The target is a eukaryotic glycerol-3-phosphate dehydrogenase [NAD(+)]. Its site combines an aromatic patch with loops and helices rich in lysine and arginine.

Target sequence: MSSEKVAIIGSGNWGSAVAKIIGRNVAKFNHFDTQVKMWVFEEKINGQKLTDIINTKHENVKYLPNIKLPENIVACPDLIETCRDATMLVFVVPHQFVTSICKQLKGKILPHAKAISLIKGIDVNEHGFRLITDMIQDSLNIRACVLSGANIANEVAEERFCETTIGYRNRTDGELFMQIFHTPSFRVNIVEDVVGVELCGALKNIIAIGGGLVDGLKLGDNTKAAIIRIGLYEMRKFSQMFYKDVKDATFFESCGVADLITTCAGGRNRKVAEAHVTTGKSFDQLEKEMLNGQKLQGTSTAQDMYNILTKKNLCHEFPLMTVIYRICYEGLPPIKIVEDL

The starting design is a 94-residue helical minibinder: MTLREEMLDVLARARAAQADPNVTVSDLWDIFYTIAEAVQEAFGDDDDDDFPLLPALQNADDDDDDNPERIAALLESLSDAIDSIEAIIDRRLS

This is the structural model for those sequences.
Amino acid sequence: MSSEKVAIIGSGNWGSAVAKIIGRNVAKFNHFDTQVKMWVFEEKINGQKLTDIINTKHENVKYLPNIKLPENIVACPDLIETCRDATMLVFVVPHQFVTSICKQLKGKILPHAKAISLIKGIDVNEHGFRLITDMIQDSLNIRACVLSGANIANEVAEERFCETTIGYRNRTDGELFMQIFHTPSFRVNIVEDVVGVELCGALKNIIAIGGGLVDGLKLGDNTKAAIIRIGLYEMRKFSQMFYKDVKDATFFESCGVADLITTCAGGRNRKVAEAHVTTGKSFDQLEKEMLNGQKLQGTSTAQDMYNILTKKNLCHEFPLMTVIYRICYEGLPPIKIVEDL
Amino acid sequence: MTLREEMLDVLARARAAQADPNVTVSDLWDIFYTIAEAVQEAFGDDDDDDFPLLPALQNADDDDDDNPERIAALLESLSDAIDSIEAIIDRRLS
């Protein structure tokens, strides 16, 4: 009888936090191989290989210090050896490296393997948004689920309560991934909707700009709640208009409304947008001053959204997204976020 | 060690790669991966810190490891990444 075998592709802070969960959970079920290989990019720490440290001390001393990993987590420096025999592939690398890693794995994994992406990020091309799960599926010819929610890696590793959402295409895949991730403190809900789960993460940052504008204008809690609600509605409308099989229920999950509320309460998008109002400085200037020249994700995504909507002559269907774009890029006064709805 | 010390270590390795006349595409890919992990660690909960200097990695072709045009493009990106990391260290981890 074939058993499931899990490999973790990535070993940063989040990868190590989930390795703790996965290592414990696979041991609870007879249909999982208890060995979990984790691809660890090899480095030396005080002259000793990081893989050797993890395999003897059961601690990722670099990325998750002071957290004991289960002994069945085996650090492996070779990507192909990590993945060759796995039936379940957990992708948790920086999103910029997905294409390169998939290219290295192509033709080298089991054809019936299934994947889950824990990667936050989205690619954009001339045709619109390209999902990380689509990149994995297209390159490796396998099904890919997604896991997303308000999940701070150190809090998860310390077993502090949170919820997360797994989007699946095939229910058996969703249930298997739930088995390896769900704990009393890391509560998994599954939905038959990969696209909606992944898009929530990308689109929420546009609305966080709106939240920051409201905060800077001091328009109060009713206005902020209205912008969040309208933003959630437009997120769903865009997702359902441009993609098949996106479910209403997804937007009520941790990846949706919960993560939107928390993202609008804090974070870089909100803070920079608030500063735009209070200082009068452009977003370009604030990126230089507050983000050391790095691009703000919410403004970048707002531009991508506006370009997609303009090509389709659909800006009038998305007044909030459109007005946020114009405030960010066309000098529209921030008060227009409520006046032009 | 500390996050500042980790960033300085990554910076030193990036500079060593710049100075290596025999550097390969694979060497530079490895350096960029290490930089991306350190930056992601430094910034925590932000959903996407656009790492501004990885355009050469978006092309995932299996080019010759010694392809001089690819190496030159990656080294240019690496120089920009180094400047960004120095700014981060000076402003956020000082």
């Amino acid at each position: 009888m074939s058993s499931e075998k899990v490999a973790i592709i990535g070993s940063g802070n989040w990868g190590s936090a989930v390795a703790k969960i996965i290592g414990r959970n696979v041991a609870k079920f007879n249909h999982f191989d208890t060995q979990v290989k984790m691809w660890v990019f090899e480095e030396k720490i005080n002259g000793q290989k990081l893989t050797d440290i993890i395999n003897t001390k059961h601690e990722n001393v670099k990325y998750l210090p002071n957290i004991k990993l289960p002994e069945n987590i085996v650090a492996c420096p070779d990507l192909i050896e990590t993945c060759r025999d796995a039936t379940m592939l957990v992708f948790v690398v920086p999103h910029q490296f997905v294409t390169s890693i998939c290219k290295q794995l192509k033709g080298k994994i089991l054809p019936h393997a299934k994947a889950i992406s824990l990667i936050k990020g989205i690619d954009v091309n001339e045709h619109g948004f390209r999902l990380i799960t689509d990149m994995i599926q297209d390159s490796l010819n396998i099904r890919a689920c997604v896991l997303s929610g308000a999940n701070i890696a150190n809090e998860v590793a310390e077993e502090r309560f949170c919820e997360t959402t797994i989007g699946y295409r095939n229910r058996t895949d969703g249930e298997l991934f739930m088995q390896i991730f769900h704990t009393p403190s890391f509560r998994v809900n599954i939905v038959e909707d990969v696209v909606g789960v992944e898009l929530c993460g990308a689109l929420k940052n546009i609305i966080a700009i709106g939240g920051g504008l409201v905060d800077g204008l001091k328009l109060g809690d009713n206005t902020k709640a209205a912008i969040i609600r309208i933003g959630l509605y437009e997120m769903r409308k865009f997702s359902q208009m441009f993609y098949k099989d996106v479910k209403d229920a997804t937007f009520f999950e941790s990846c949706g409304v919960a993560d939107l509320i928390t993202t609008c309460a804090g974070g870089r998008n909100r803070k920079v947008a608030e500063a735009h109002v209070t200082t009068g400085k452009s977003f370009d200037q604030l990126e230089k001053e507050m983000l050391n020249g790095q691009k703000l994700q919410g403004t970048s995504t707002a531009q991508d959204m506006y370009n997609i909507l303009t090509k389709k002559n659909l800006c009038h269907e998305f007044p909030l997204m459109t007005v946020i774009y114009r405030i960010c890029y066309e000098g529209l006064p921030p008060i227009k976020i409520v006046e032009d709805l | 060690m500390t996050l500042r010390e980790e960033m300085l270590d990554v910076l030193a390795r990036a500079r060593a790669a710049q100075a290596d006349p025999n550097v390969t595409v694979s060497d530079l890919w490895d350096i960029f991966y290490t930089i991306a992990e350190a930056v992601q660690e430094a910034f925590g909960d932000d959903d996407d810190d656009d790492f501004p200097l990885l355009p050469a990695l978006q092309n995932a072709d299996d080019d010759d490891d010694d392809n001089p045009e690819r190496i030159a493009a990656l080294l240019e990106s690496l120089s920009d990444a180094i400047d960004s990391i120095e700014a981060i260290i000076d402003r956020r981890l000082s």

All structures and binding effects here are computed estimates that await experimental testing. Each mutant is built from, and compared with, the incumbent, the best design so far.

The first mutant combines E37Q and D49F. Binder Glu37, in helix 2, hydrogen-bonds to target Tyr63 and lies near the like-charged Glu43, while binder Asp49, in an acidic loop, forms a salt bridge with target Arg268. The mutant comes out far behind in the prediction, with no reliable pose. Losing the salt bridge may contribute, but the mutations cannot be separated.

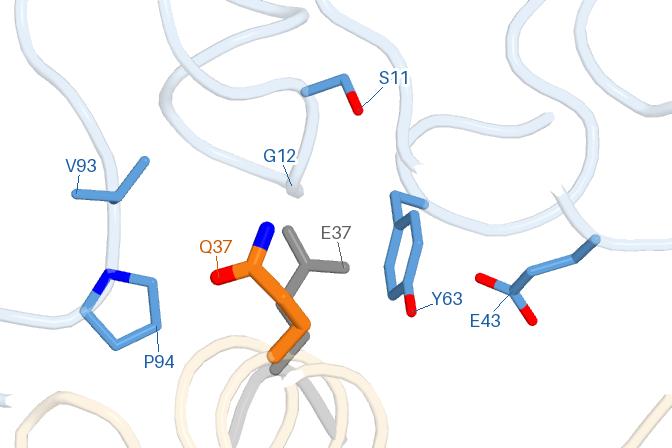
E37Q near target Glu43, Tyr63 and Pro94, with the old side chain gray, the new one orange and target residues blue. In every panel, a dashed line is a polar contact in that particular model; some don't hold up in repeat predictions, and the text doesn't count them.

Q40Y and D47R replace a helix 2 glutamine that grazes target Pro94 and a loop aspartate that grazes target Asn205. The prediction puts this pair far behind, again without a dependable pose. Arginine may be unwelcome near basic target residues, or tyrosine too bulky.

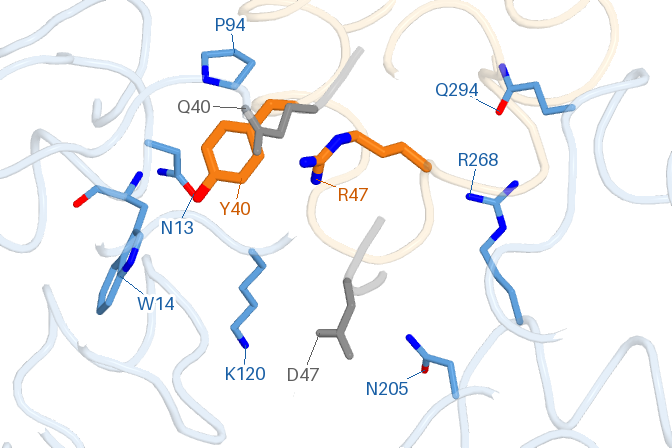
Q40Y and D47R near target Pro94, Asn205 and Arg268.

E37F revisits the glutamate beside target Tyr63, while D62A changes a loop residue with no lasting contact. This mutant comes out ahead in the prediction and becomes the incumbent. In a shifted pose, Phe37 rests against target Gly12, Tyr63 and Pro94, and binder Glu6 pairs with target Lys62. The ring plausibly suits this surface, since charge removal also featured in the losing E37Q mutant, although D62A may share the credit.

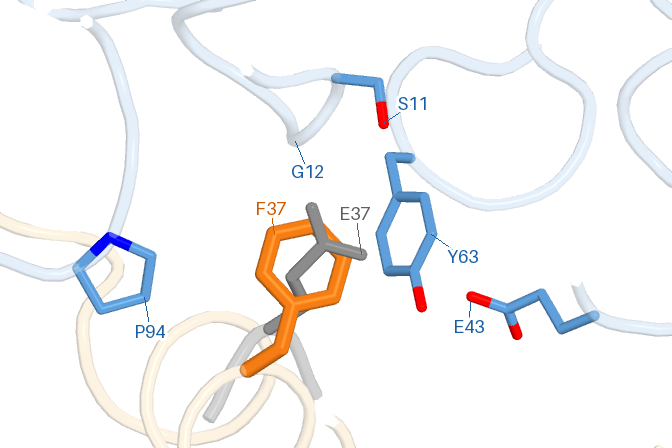
E37F with target Gly12, Tyr63 and Pro94.

Y33F removes the hydroxyl from a helix 2 ring lying against target Trp39, Phe41, Pro94 and Phe97, and A60E charges a loop position that brushes target Ser100. Together they fall far behind in the prediction. No trustworthy pose emerges to show why.

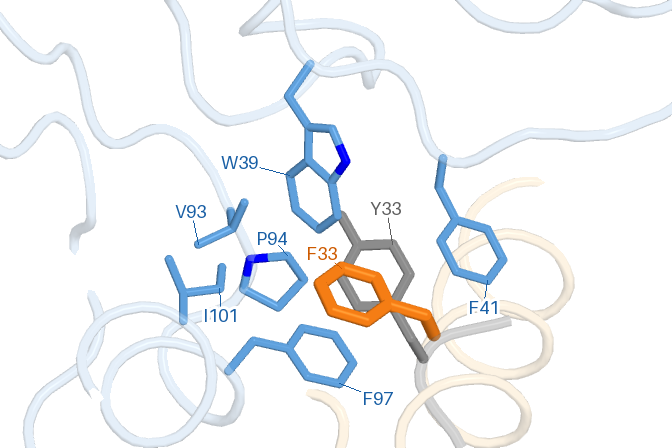
Y33F among target Trp39, Phe41, Pro94 and Phe97.

T34E alters a helix 2 threonine at the edge of target Phe41, and D45V a loop aspartate without a persistent contact. The predicted result is far behind, with no settled pose. Either a charge beside the aromatic patch or a less acidic loop could be responsible.

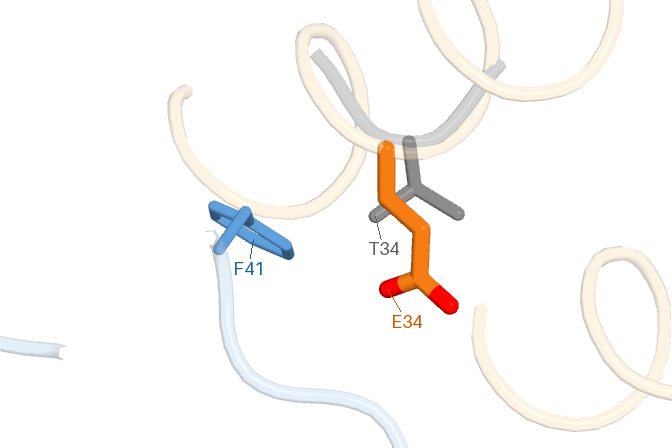
T34E beside target Phe41.

In helix 2, F32W enlarges a ring that contacts target Phe97, and F43P replaces a residue whose backbone hydrogen-bonds to target Arg268. The mutant comes out behind in the prediction. The pose shifts, Trp32 only skims Phe97, and Pro43 meets target Tyr63 and Pro65. Proline may distort the helix, and weaker packing against Phe97 may add to the cost.

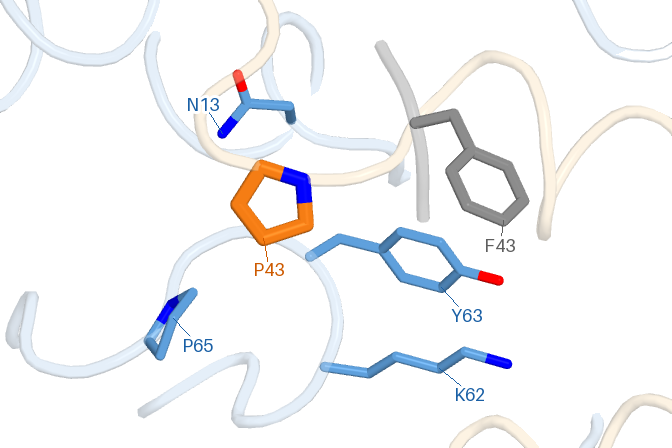
F43P near target Tyr63 and Pro65.

Y33F returns at the aromatic patch, now with D48Q, whose loop aspartate lightly touches target Lys204, Asn205 and Thr263. The prediction is about level, so the incumbent stays. Despite a pose shift, Phe33 keeps the tyrosine's four partners, while Gln48 grazes target Gln297. The hydroxyl appears dispensable, which points to A60E as the earlier liability.

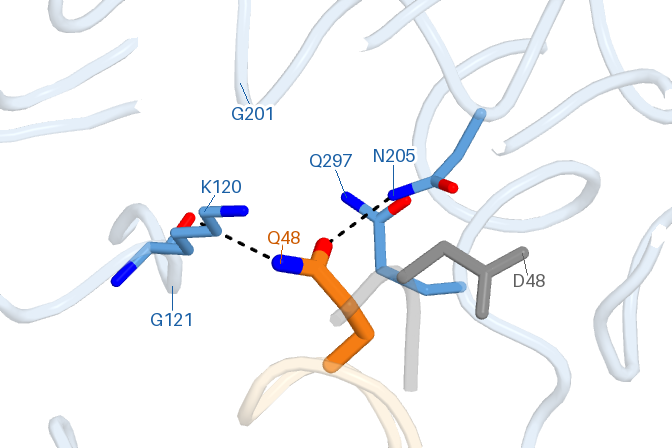
D48Q near target Lys120, Asn205 and Gln297.

S26Q and A36G both fall in helix 2, where Ser26 has no regular partner and Ala36 sits against target Phe97. The prediction places this mutant ahead, and both mutations are carried forward. Gln26 just reaches target Gln104, while Gly36 and binder Phe32 lose close contact with Phe97. These contacts do not explain the gain.

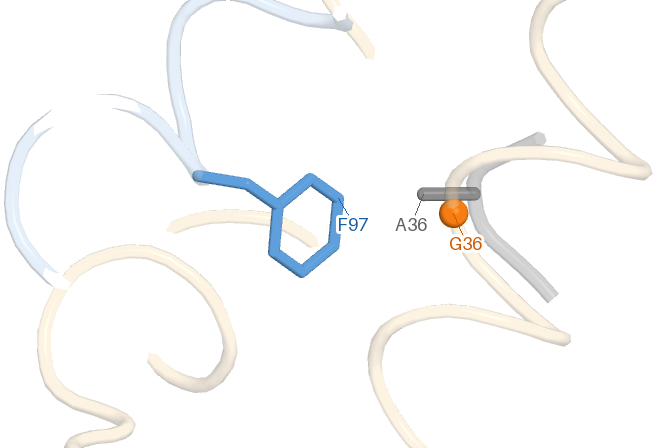
A36G beside target Phe97.

A17G changes a helix 1 alanine with no stable target contact, and D45V removes an aspartate that now hydrogen-bonds to the backbone of target Arg268. This combination lands far behind in the prediction and has no credible pose. Both D45V mutants fare badly, suggesting that the loop needs this aspartate, though glycine may also destabilize helix 1.

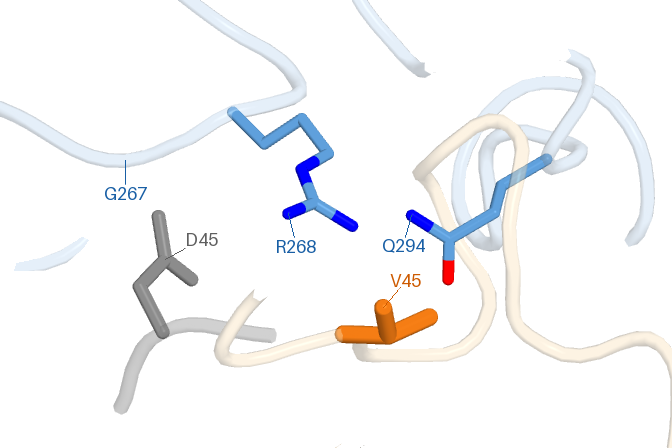
D45V near target Gly267, Arg268 and Gln294.

D30N and Q40D alter helix 2 residues resting on target Phe41 and Pro94, respectively. The mutant comes out roughly even in the prediction and is not retained. Both contacts persist, and binder Asp47 gains hydrogen bonds to the backbone of target Arg268 and Asn269. Moving the charge along the helix appears tolerable here.

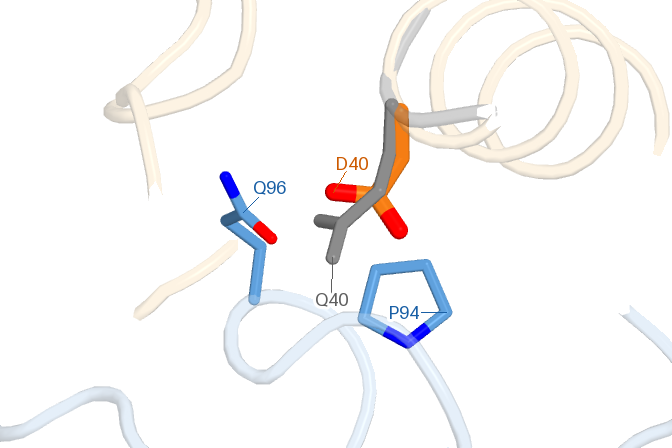
Q40D beside target Pro94 and Gln96.

V39Q, in helix 2, and R92Y, in helix 4, replace residues that make only glancing contact with target Gln294 and Asn292, respectively. The pair comes out far ahead in the prediction and becomes the incumbent. Gln39 hydrogen-bonds to Gln294, Tyr92 lies against target Lys288, Asn292 and Gly293, and binder Asp46 gains a hydrogen bond to target Asn154. An amide partner and a flat, uncharged ring probably suit this polar, lysine-flanked loop.

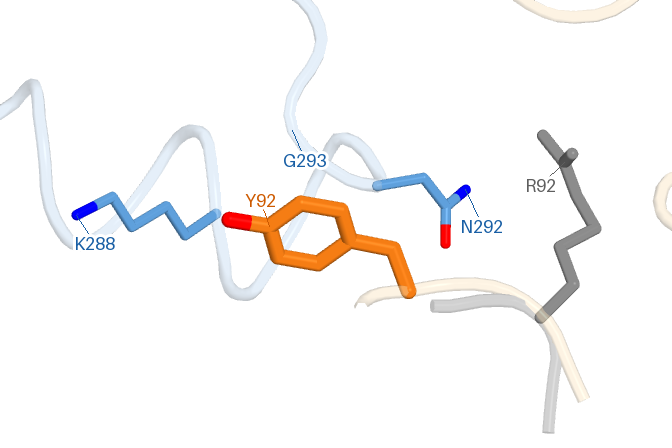
R92Y against target Lys288, Asn292 and Gly293.

Y92R takes that ring off Lys288, Asn292 and Gly293, while T34E again changes the threonine bordering target Phe41. In the prediction, the mutant trails by a wide margin. Glu34 contacts Phe41, but Arg92 only brushes target Met290 and Asn292, and the hydrogen bonds from binder Gln39 and Asp46 disappear. Tyr92 may help hold these in place, although T34E has also appeared in another losing mutant.

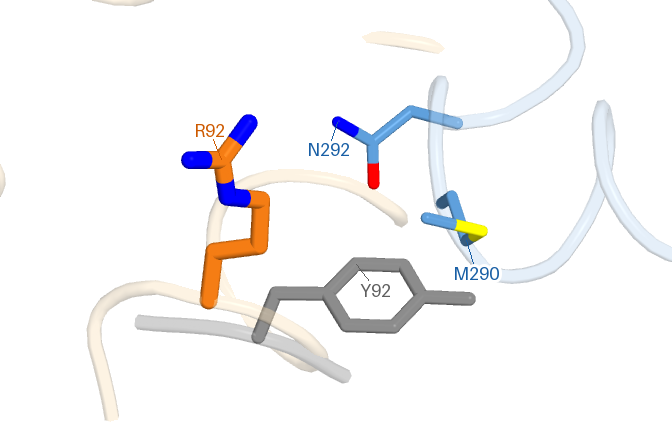
Y92R near target Met290 and Asn292.

Q40D, at the contact with target Pro94, is next paired with D47P, whose loop aspartate lightly touches target Lys120, Asn151, Ile152 and Gly267. The prediction leaves this mutant far behind. Asp40 still meets Pro94 and Pro47 makes little contact, while the Gln39 and Asp46 hydrogen bonds are again lost. Because Q40D was tolerated earlier, proline is the likelier cause, perhaps through restricting the loop or removing its charge.

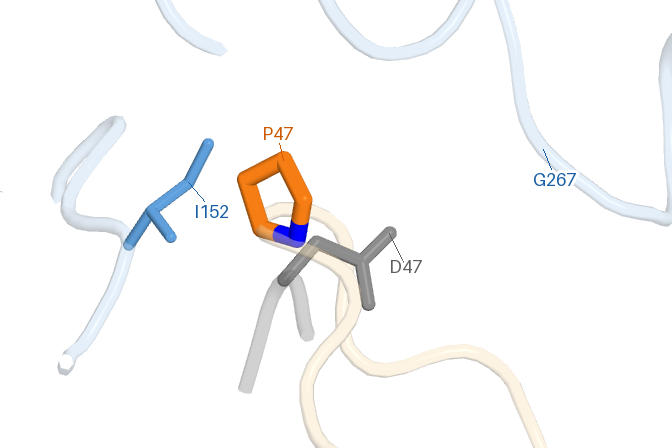
D47P near target Ile152 and Gly267.

D47P and Y92R together replace the same lightly engaged aspartate and the ring beside target Asn292. This mutant also comes out far behind in the prediction. Pro47 now nestles against target Ile152, Thr263, Gly266 and Gly267, but Arg92 has no sustained contact and the same hydrogen bonds vanish. The new packing apparently cannot offset those losses.

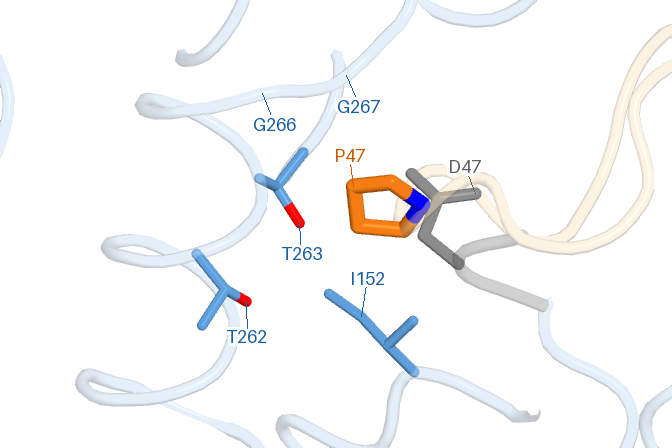
D47P among target Ile152, Thr263, Gly266 and Gly267.

The best design carries S26Q, A36G, E37F, V39Q, D62A and R92Y, and comes out far ahead of the start in the prediction, with a confidently modelled interface.

Final sequence: MTLREEMLDVLARARAAQADPNVTVQDLWDIFYTIGFAQQEAFGDDDDDDFPLLPALQNADADDDDNPERIAALLESLSDAIDSIEAIIDRYLS

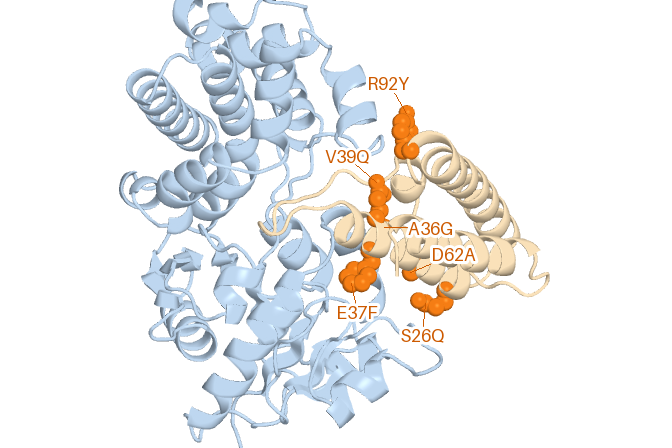
The final complex, with the target pale blue, the binder pale orange and mutated side chains as orange spheres.

The predictions favor an aromatic face on binder helix 2. Trp29 and Tyr33 cover the target patch formed by Trp39, Phe41 and Phe97, with phenylalanine apparently acceptable at 33, while Phe37 meets target Gly12 and Tyr63. The target surface from Lys288 to Gln294 favors a hydrogen-bonding amide at binder position 39 and an uncharged ring at 92. The binder loop is best kept acidic, with Asp45 pairing with target Arg268, Asp46 hydrogen-bonding to Asn154, and Asp49 bridging Lys120 and Lys204.

The predictions disfavor mutants with hydrophobic residues at binder positions 45 or 49, proline at 43 or 47, arginine at 47 or 92, and glutamate at 34 or 60. Because all mutations were tested in pairs, these individual preferences remain inferences.